# Tuning an antibody Fv against a thioesterase-like protein

The target is a fluoroacetyl-CoA-specific thioesterase-like domain-containing protein from the Terrabacteria group. The site spans several strands, nearby loops and part of a helix. Structures and binding outcomes here are all computed, with no affinity measurements behind them.

Target: MLSAGTTNTEEIMVSDSNTALSMGSGTLRVFATPAMIALMEGTAAQSVEPLLEKGQTTVGTEISIKHVSASPVGAHIRCESTLTEVNDRALTFEVKAYDNAGLIGEGTHHRFIVDAAKFYKKATGKLA

Starting Fv: VH: QVQLQESGPELVKPGASVKISCKASGYPSTMDAFSWVKQSNGKSLEWIGIIYNLFDDTNYNQKFKGKATLTVDQASSTAYMQLNSLTSEDSAVYYCVRAYIHDIEKLYWGQGTTLTVSS VL: DIVLTQSPSSIYASLGERVTLTCKASQDIENALNWFQQKPGKSPKTLIYRASNLFDGVPSRFSGGGSGQDYSLTISSLEFEDIGIYYCLQSRSSPYTFGGGTRLEIK

Numbering is sequential along each chain. Binder residues are labelled VH or VL, and unlabelled ones belong to the target.

## Step 1: VH isoleucine 104 to leucine

VH Ile104 packs against Asn87. With leucine, predicted affinity goes up, making this the running best. The packing stays, while VH Asn59 gains a hydrogen bond to Arg89 and VH His102 one to Glu62. The different branching may let neighbours settle better.

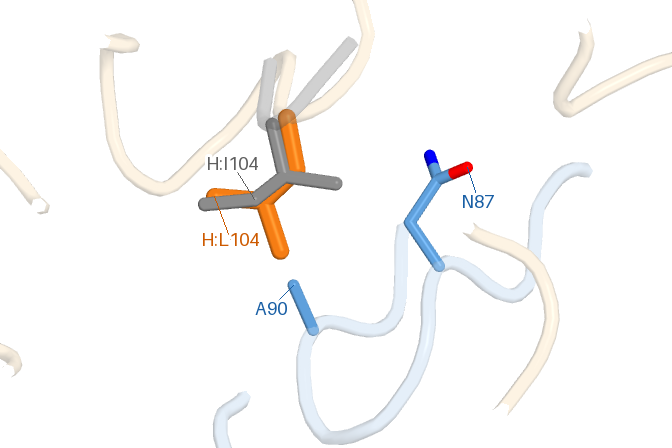
VH isoleucine 104 to leucine near Asn87 and Ala90, with the old side chain gray, the new orange and target residues blue. Only one of the repeated predictions is pictured each time, with dashes for its possible hydrogen bonds; some don't hold up in repeat predictions, and the text doesn't count them.

## Step 2: VL arginine 92 to lysine

VL Arg92 rests on Val86 and hydrogen-bonds to the backbones of Leu2 and Asp88. Should lysine be adopted, the predicted hold is weaker, so arginine stays. Lysine keeps the Asp88 bond and gains one to Val86's backbone, but loses the Leu2 bond and the packing. Charge alone seems insufficient.

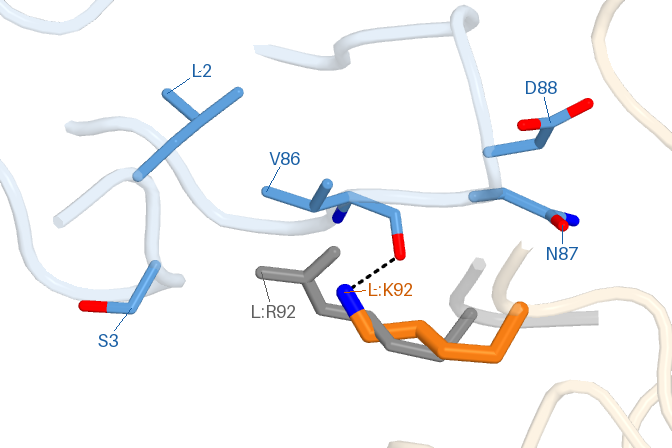
VL arginine 92 to lysine, with Leu2, Val86 and Asp88.

## Step 3: VH histidine 102 to asparagine

VH His102 hydrogen-bonds to Thr61 and Glu62 and packs against both, plus His110. If asparagine is introduced, the predicted verdict is improvement, and it is kept. Both bonds and the His110 packing survive, suggesting that a compact amide fits this polar spot more comfortably.

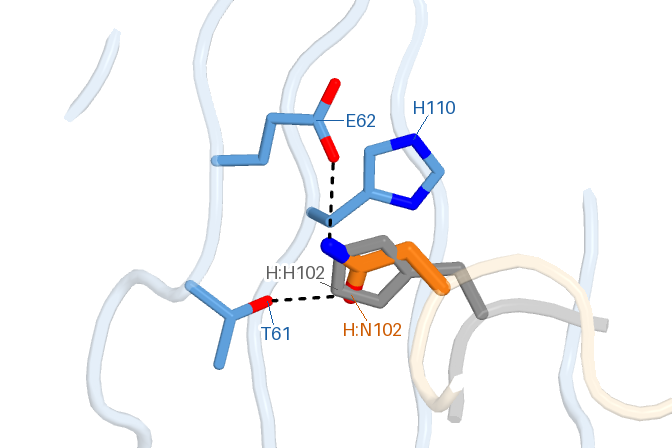
VH histidine 102 to asparagine, with Thr61, Glu62 and His110.

## Step 4: VL tyrosine 96 to tryptophan

VL Tyr96 only grazes Asn87 and Asp88 at this stage. Computed affinity goes down, so tyrosine stays. Tryptophan finds no lasting contact and VH Asn59 loses its Arg89 bond, perhaps because the larger ring disturbs its surroundings.

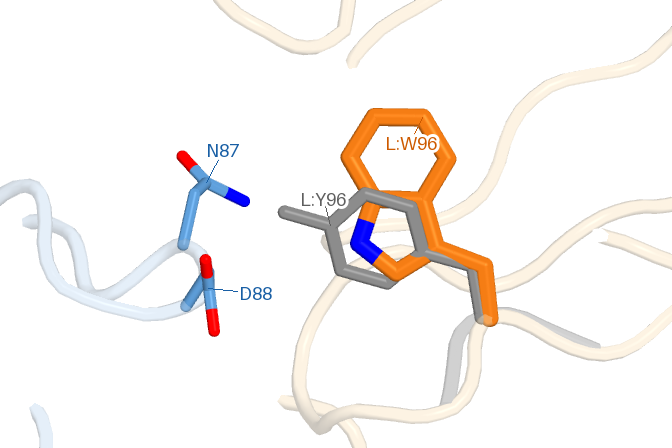
VL tyrosine 96 to tryptophan, with Asn87 and Asp88.

## Step 5: VL asparagine 53 to serine and serine 91 to isoleucine

VL Asn53 has no stable contact, while VL Ser91 hydrogen-bonds to Asn87 through backbone and side chain. With this pair, the target is expected to be held more tightly, and both carry forward. VL Ser53 makes no contact either, and VL Ile91 keeps only the backbone bond, so contacts don't explain the gain.

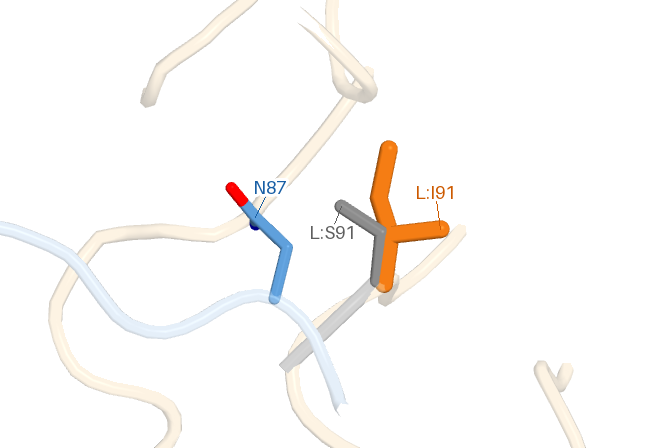
VL serine 91 to isoleucine beside Asn87.

## Step 6: VH proline 28 to serine, tyrosine 100 to aspartate and glutamate 105 to serine; VL tyrosine 96 to tryptophan

VH Pro28 and VH Tyr100 currently lack stable contacts. VH Glu105 hydrogen-bonds to Asn87 but sits near the like-charged Glu85, and VL Tyr96 brushes Asp88. The predicted verdict is improvement, and all four enter the running best.

VH Ser28 and VH Asp100 remain unengaged, VH Ser105 just grazes Asn87, and VL Trp96 now hydrogen-bonds to Asp88. Relieving the repulsion plausibly helps, though no replacement can be credited individually. Tryptophan's earlier loss suggests its effect depends on context.

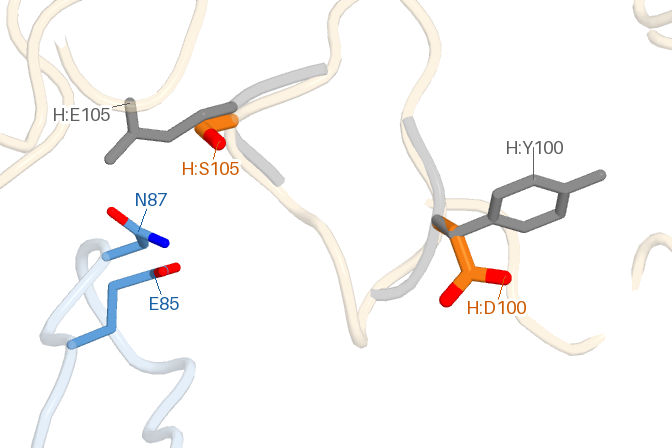
VH glutamate 105 to serine and tyrosine 100 to aspartate, with Glu85 and Asn87.

## Step 7: VH aspartate 56 to glycine; VL arginine 50 to lysine

VH Asp56 skims Lys122, and VL Arg50 packs and forms a salt bridge with Glu85. Predicted affinity falls, and neither replacement is kept. Those contacts persist, but VH Phe55 loses its packing on Val114. Glycine may loosen that loop, although lysine could also be responsible.

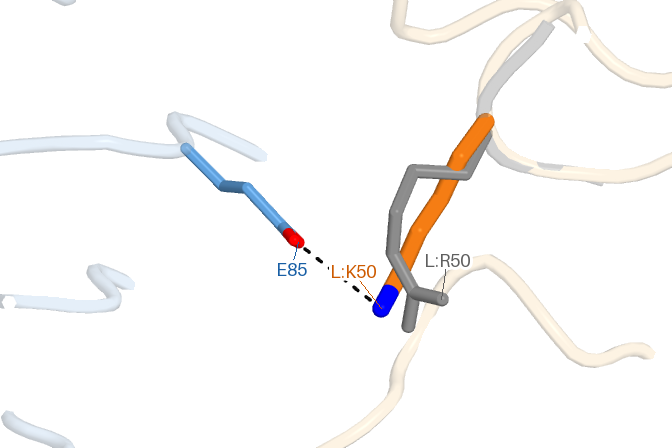
VL arginine 50 to lysine opposite Glu85.

## Step 8: VH tyrosine 52 to methionine and threonine 58 to glutamine

VH Tyr52 lies against Phe112, and VH Thr58 brushes Arg89. Should both change, the modelled hold weakens, so the pair is dropped. Methionine still meets Phe112 and glutamine grazes Arg89 and Lys118, but VH Asn59 loses its Arg89 bond. That loss, or the missing aromatic ring, may be the cost.

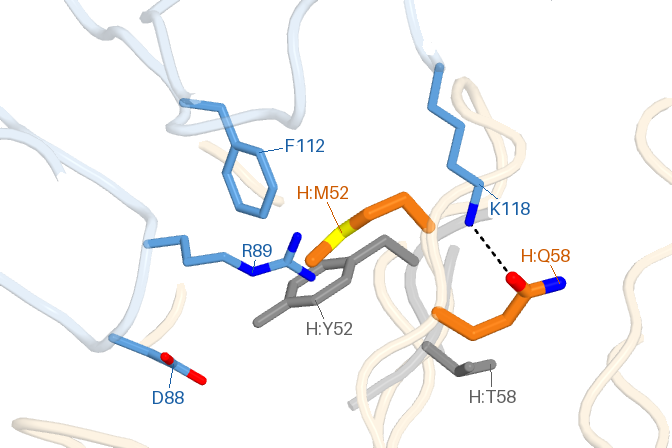
VH tyrosine 52 to methionine and threonine 58 to glutamine, with Arg89, Phe112 and Lys118.

## Step 9: VH threonine 58 to serine

VH Thr58 has only that marginal contact with Arg89. With serine, the predicted verdict is essentially no change, and threonine stays. The contact disappears, so it probably contributes little.

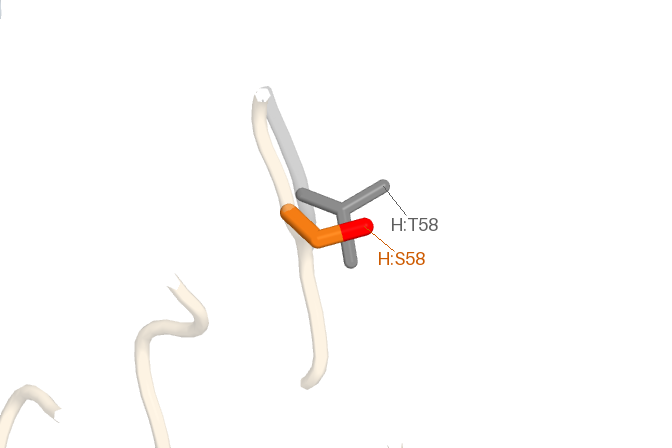
VH threonine 58 to serine, with no target residue close enough to draw.

## Step 10: VH serine 29 to phenylalanine and asparagine 53 to isoleucine; VL isoleucine 91 to threonine and tryptophan 96 to tyrosine

Neither VH residue holds a target contact. VL Ile91 packs on Asn87, and both VL residues hydrogen-bond to Asp88. Computed affinity drops sharply, and the set is discarded.

The Asp88 bonds remain and VL Thr91 adds one to Asn87, but VH bonds to Arg89, His110 and Lys122 vanish as others form. The new hydrophobic VH residues don't engage the target and might reshape their loops, but the cause isn't isolated.

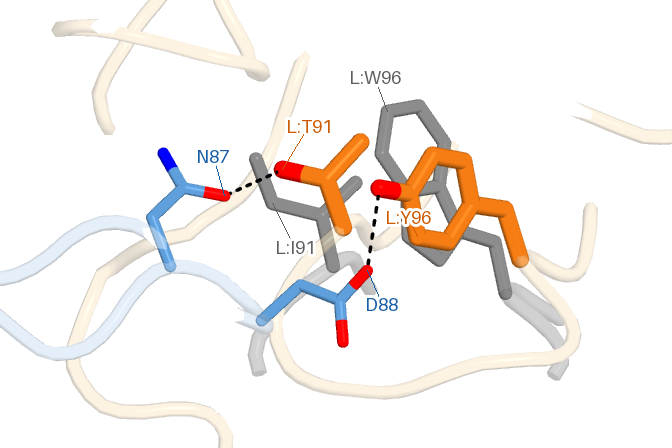
VL isoleucine 91 to threonine and tryptophan 96 to tyrosine, with Asn87 and Asp88.

## Step 11: VL arginine 92 to glutamine

VL Arg92 still links Leu2, Val86 and Asp88. Should glutamine be adopted, the target is predicted to be held far more weakly, so arginine remains. Glutamine merely grazes Val86, and both backbone bonds from VL positions 91 and 92 to Asp88 go. Alongside the lysine result, this suggests arginine's reach and flat, charged tip anchor the loop.

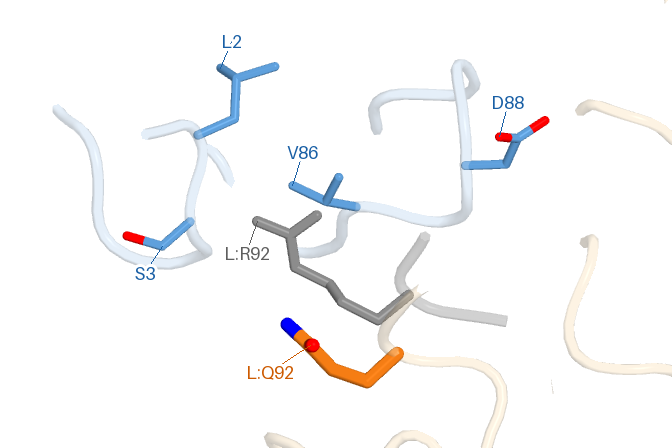
VL arginine 92 to glutamine, with Leu2, Val86 and Asp88.

## Step 12: VH tyrosine 52 to glycine and aspartate 56 to valine

VH Tyr52 packs on Phe112, while VH Asp56 hardly reaches Lys122. The predicted verdict is severe impairment, and neither is kept. Valine meets Phe112 as glycine loses it, but VH Phe55 lets go of Val114 and Lys122, and VH Asp57 of Arg89. The whole loop probably shifts.

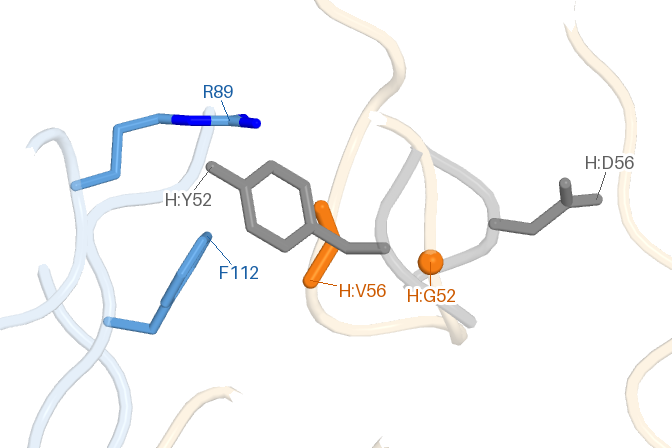
VH tyrosine 52 to glycine and aspartate 56 to valine near Arg89 and Phe112, with the old binder laid onto the new pose.

## Step 13: VL glutamate 30 to glutamine

VL Glu30 packs on Ser3 and Ala4 and hydrogen-bonds to Ala4's backbone. Predicted affinity is about flat, so glutamate stays. Glutamine reproduces these contacts, suggesting the charge is dispensable.

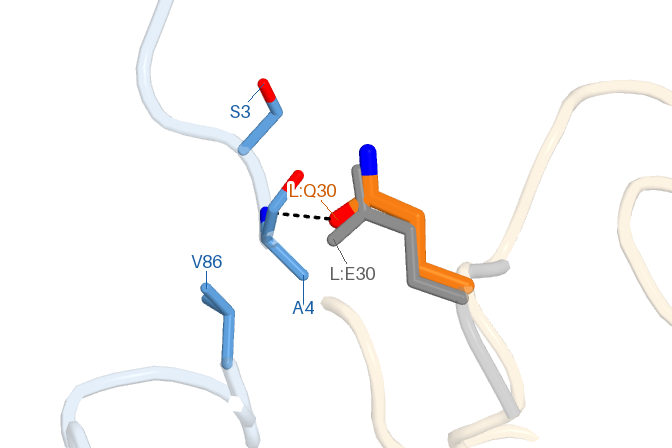
VL glutamate 30 to glutamine, with Ser3 and Ala4.

## Step 14: VH tyrosine 52 to arginine, leucine 54 to tyrosine and phenylalanine 55 to methionine; VL arginine 92 to isoleucine

VH Phe55 nestles among Val59, Thr61, Phe112, Val114 and Phe119. VH Tyr52 also meets Phe112, VH Leu54 skims Thr61 and Lys122, and VL Arg92 bridges Leu2, Val86 and Asp88. With all four replaced, the expected hold is far weaker, and none is kept. The variant has no reliable pose, so new contacts can't be read. Disturbing both chains' anchors together is a plausible cause.

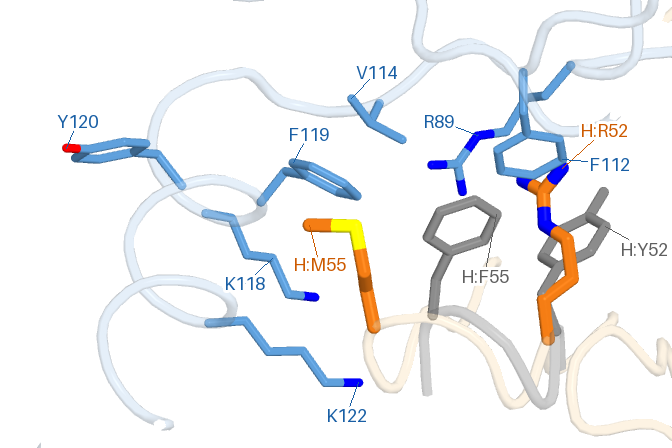
VH phenylalanine 55 to methionine and tyrosine 52 to arginine near Arg89, Phe112, Val114 and Phe119, with the variant laid onto the earlier pose.

## Step 15: VH aspartate 57 to threonine

VH Asp57 forms salt bridges with Arg89 and Lys118. If threonine is introduced, the predicted verdict is major impairment, so aspartate stays. Threonine only brushes Arg89 and Phe112, and neighbouring bonds to Arg89 and Lys122 disappear. This basic patch apparently needs a negative partner.

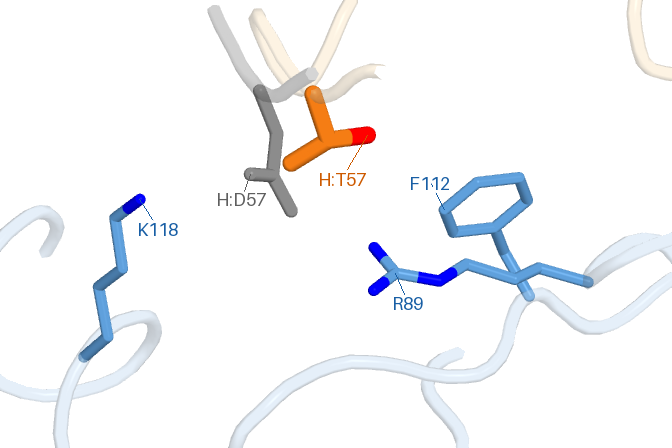
VH aspartate 57 to threonine, with Arg89, Phe112 and Lys118.

## What the predictions favor

The overall best is the step 6 design, which includes the replacements from steps 1, 3 and 5. It has a confidently modelled interface and is predicted to bind far better than the start.

Final Fv: VH: QVQLQESGPELVKPGASVKISCKASGYSSTMDAFSWVKQSNGKSLEWIGIIYNLFDDTNYNQKFKGKATLTVDQASSTAYMQLNSLTSEDSAVYYCVRADINDLSKLYWGQGTTLTVSS VL: DIVLTQSPSSIYASLGERVTLTCKASQDIENALNWFQQKPGKSPKTLIYRASSLFDGVPSRFSGGGSGQDYSLTISSLEFEDIGIYYCLQIRSSPWTFGGGTRLEIK

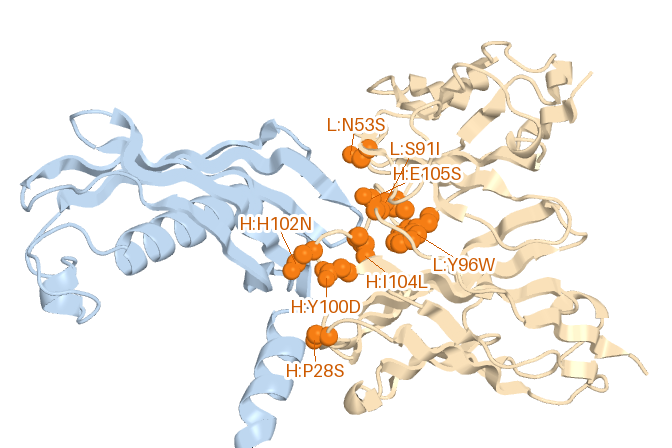
The final complex, with the target pale blue, the binder pale orange and changed side chains as orange spheres.

The clearest predicted needs are VH Asp57 between Arg89 and Lys118, and VL Arg92 reaching Leu2 while pairing with Asp88's backbone. Single replacements also favor compact, polar VH Asn102 at Thr61 and Glu62, and VH Leu104 against Asn87.

With evidence only from combined changes, the predictions favor aromatic VH Tyr52 and VH Phe55 on the hydrophobic patch around Phe112, and VL Arg50 with neutral VH Ser105 near Glu85. VH position 58 and VL position 30 tolerate the conservative swaps tried.

Avoid neutralizing VH Asp57 or replacing VL Arg92, even with lysine, and be wary of glycines in the loop carrying VH Phe55 or extra negative charge beside Glu85.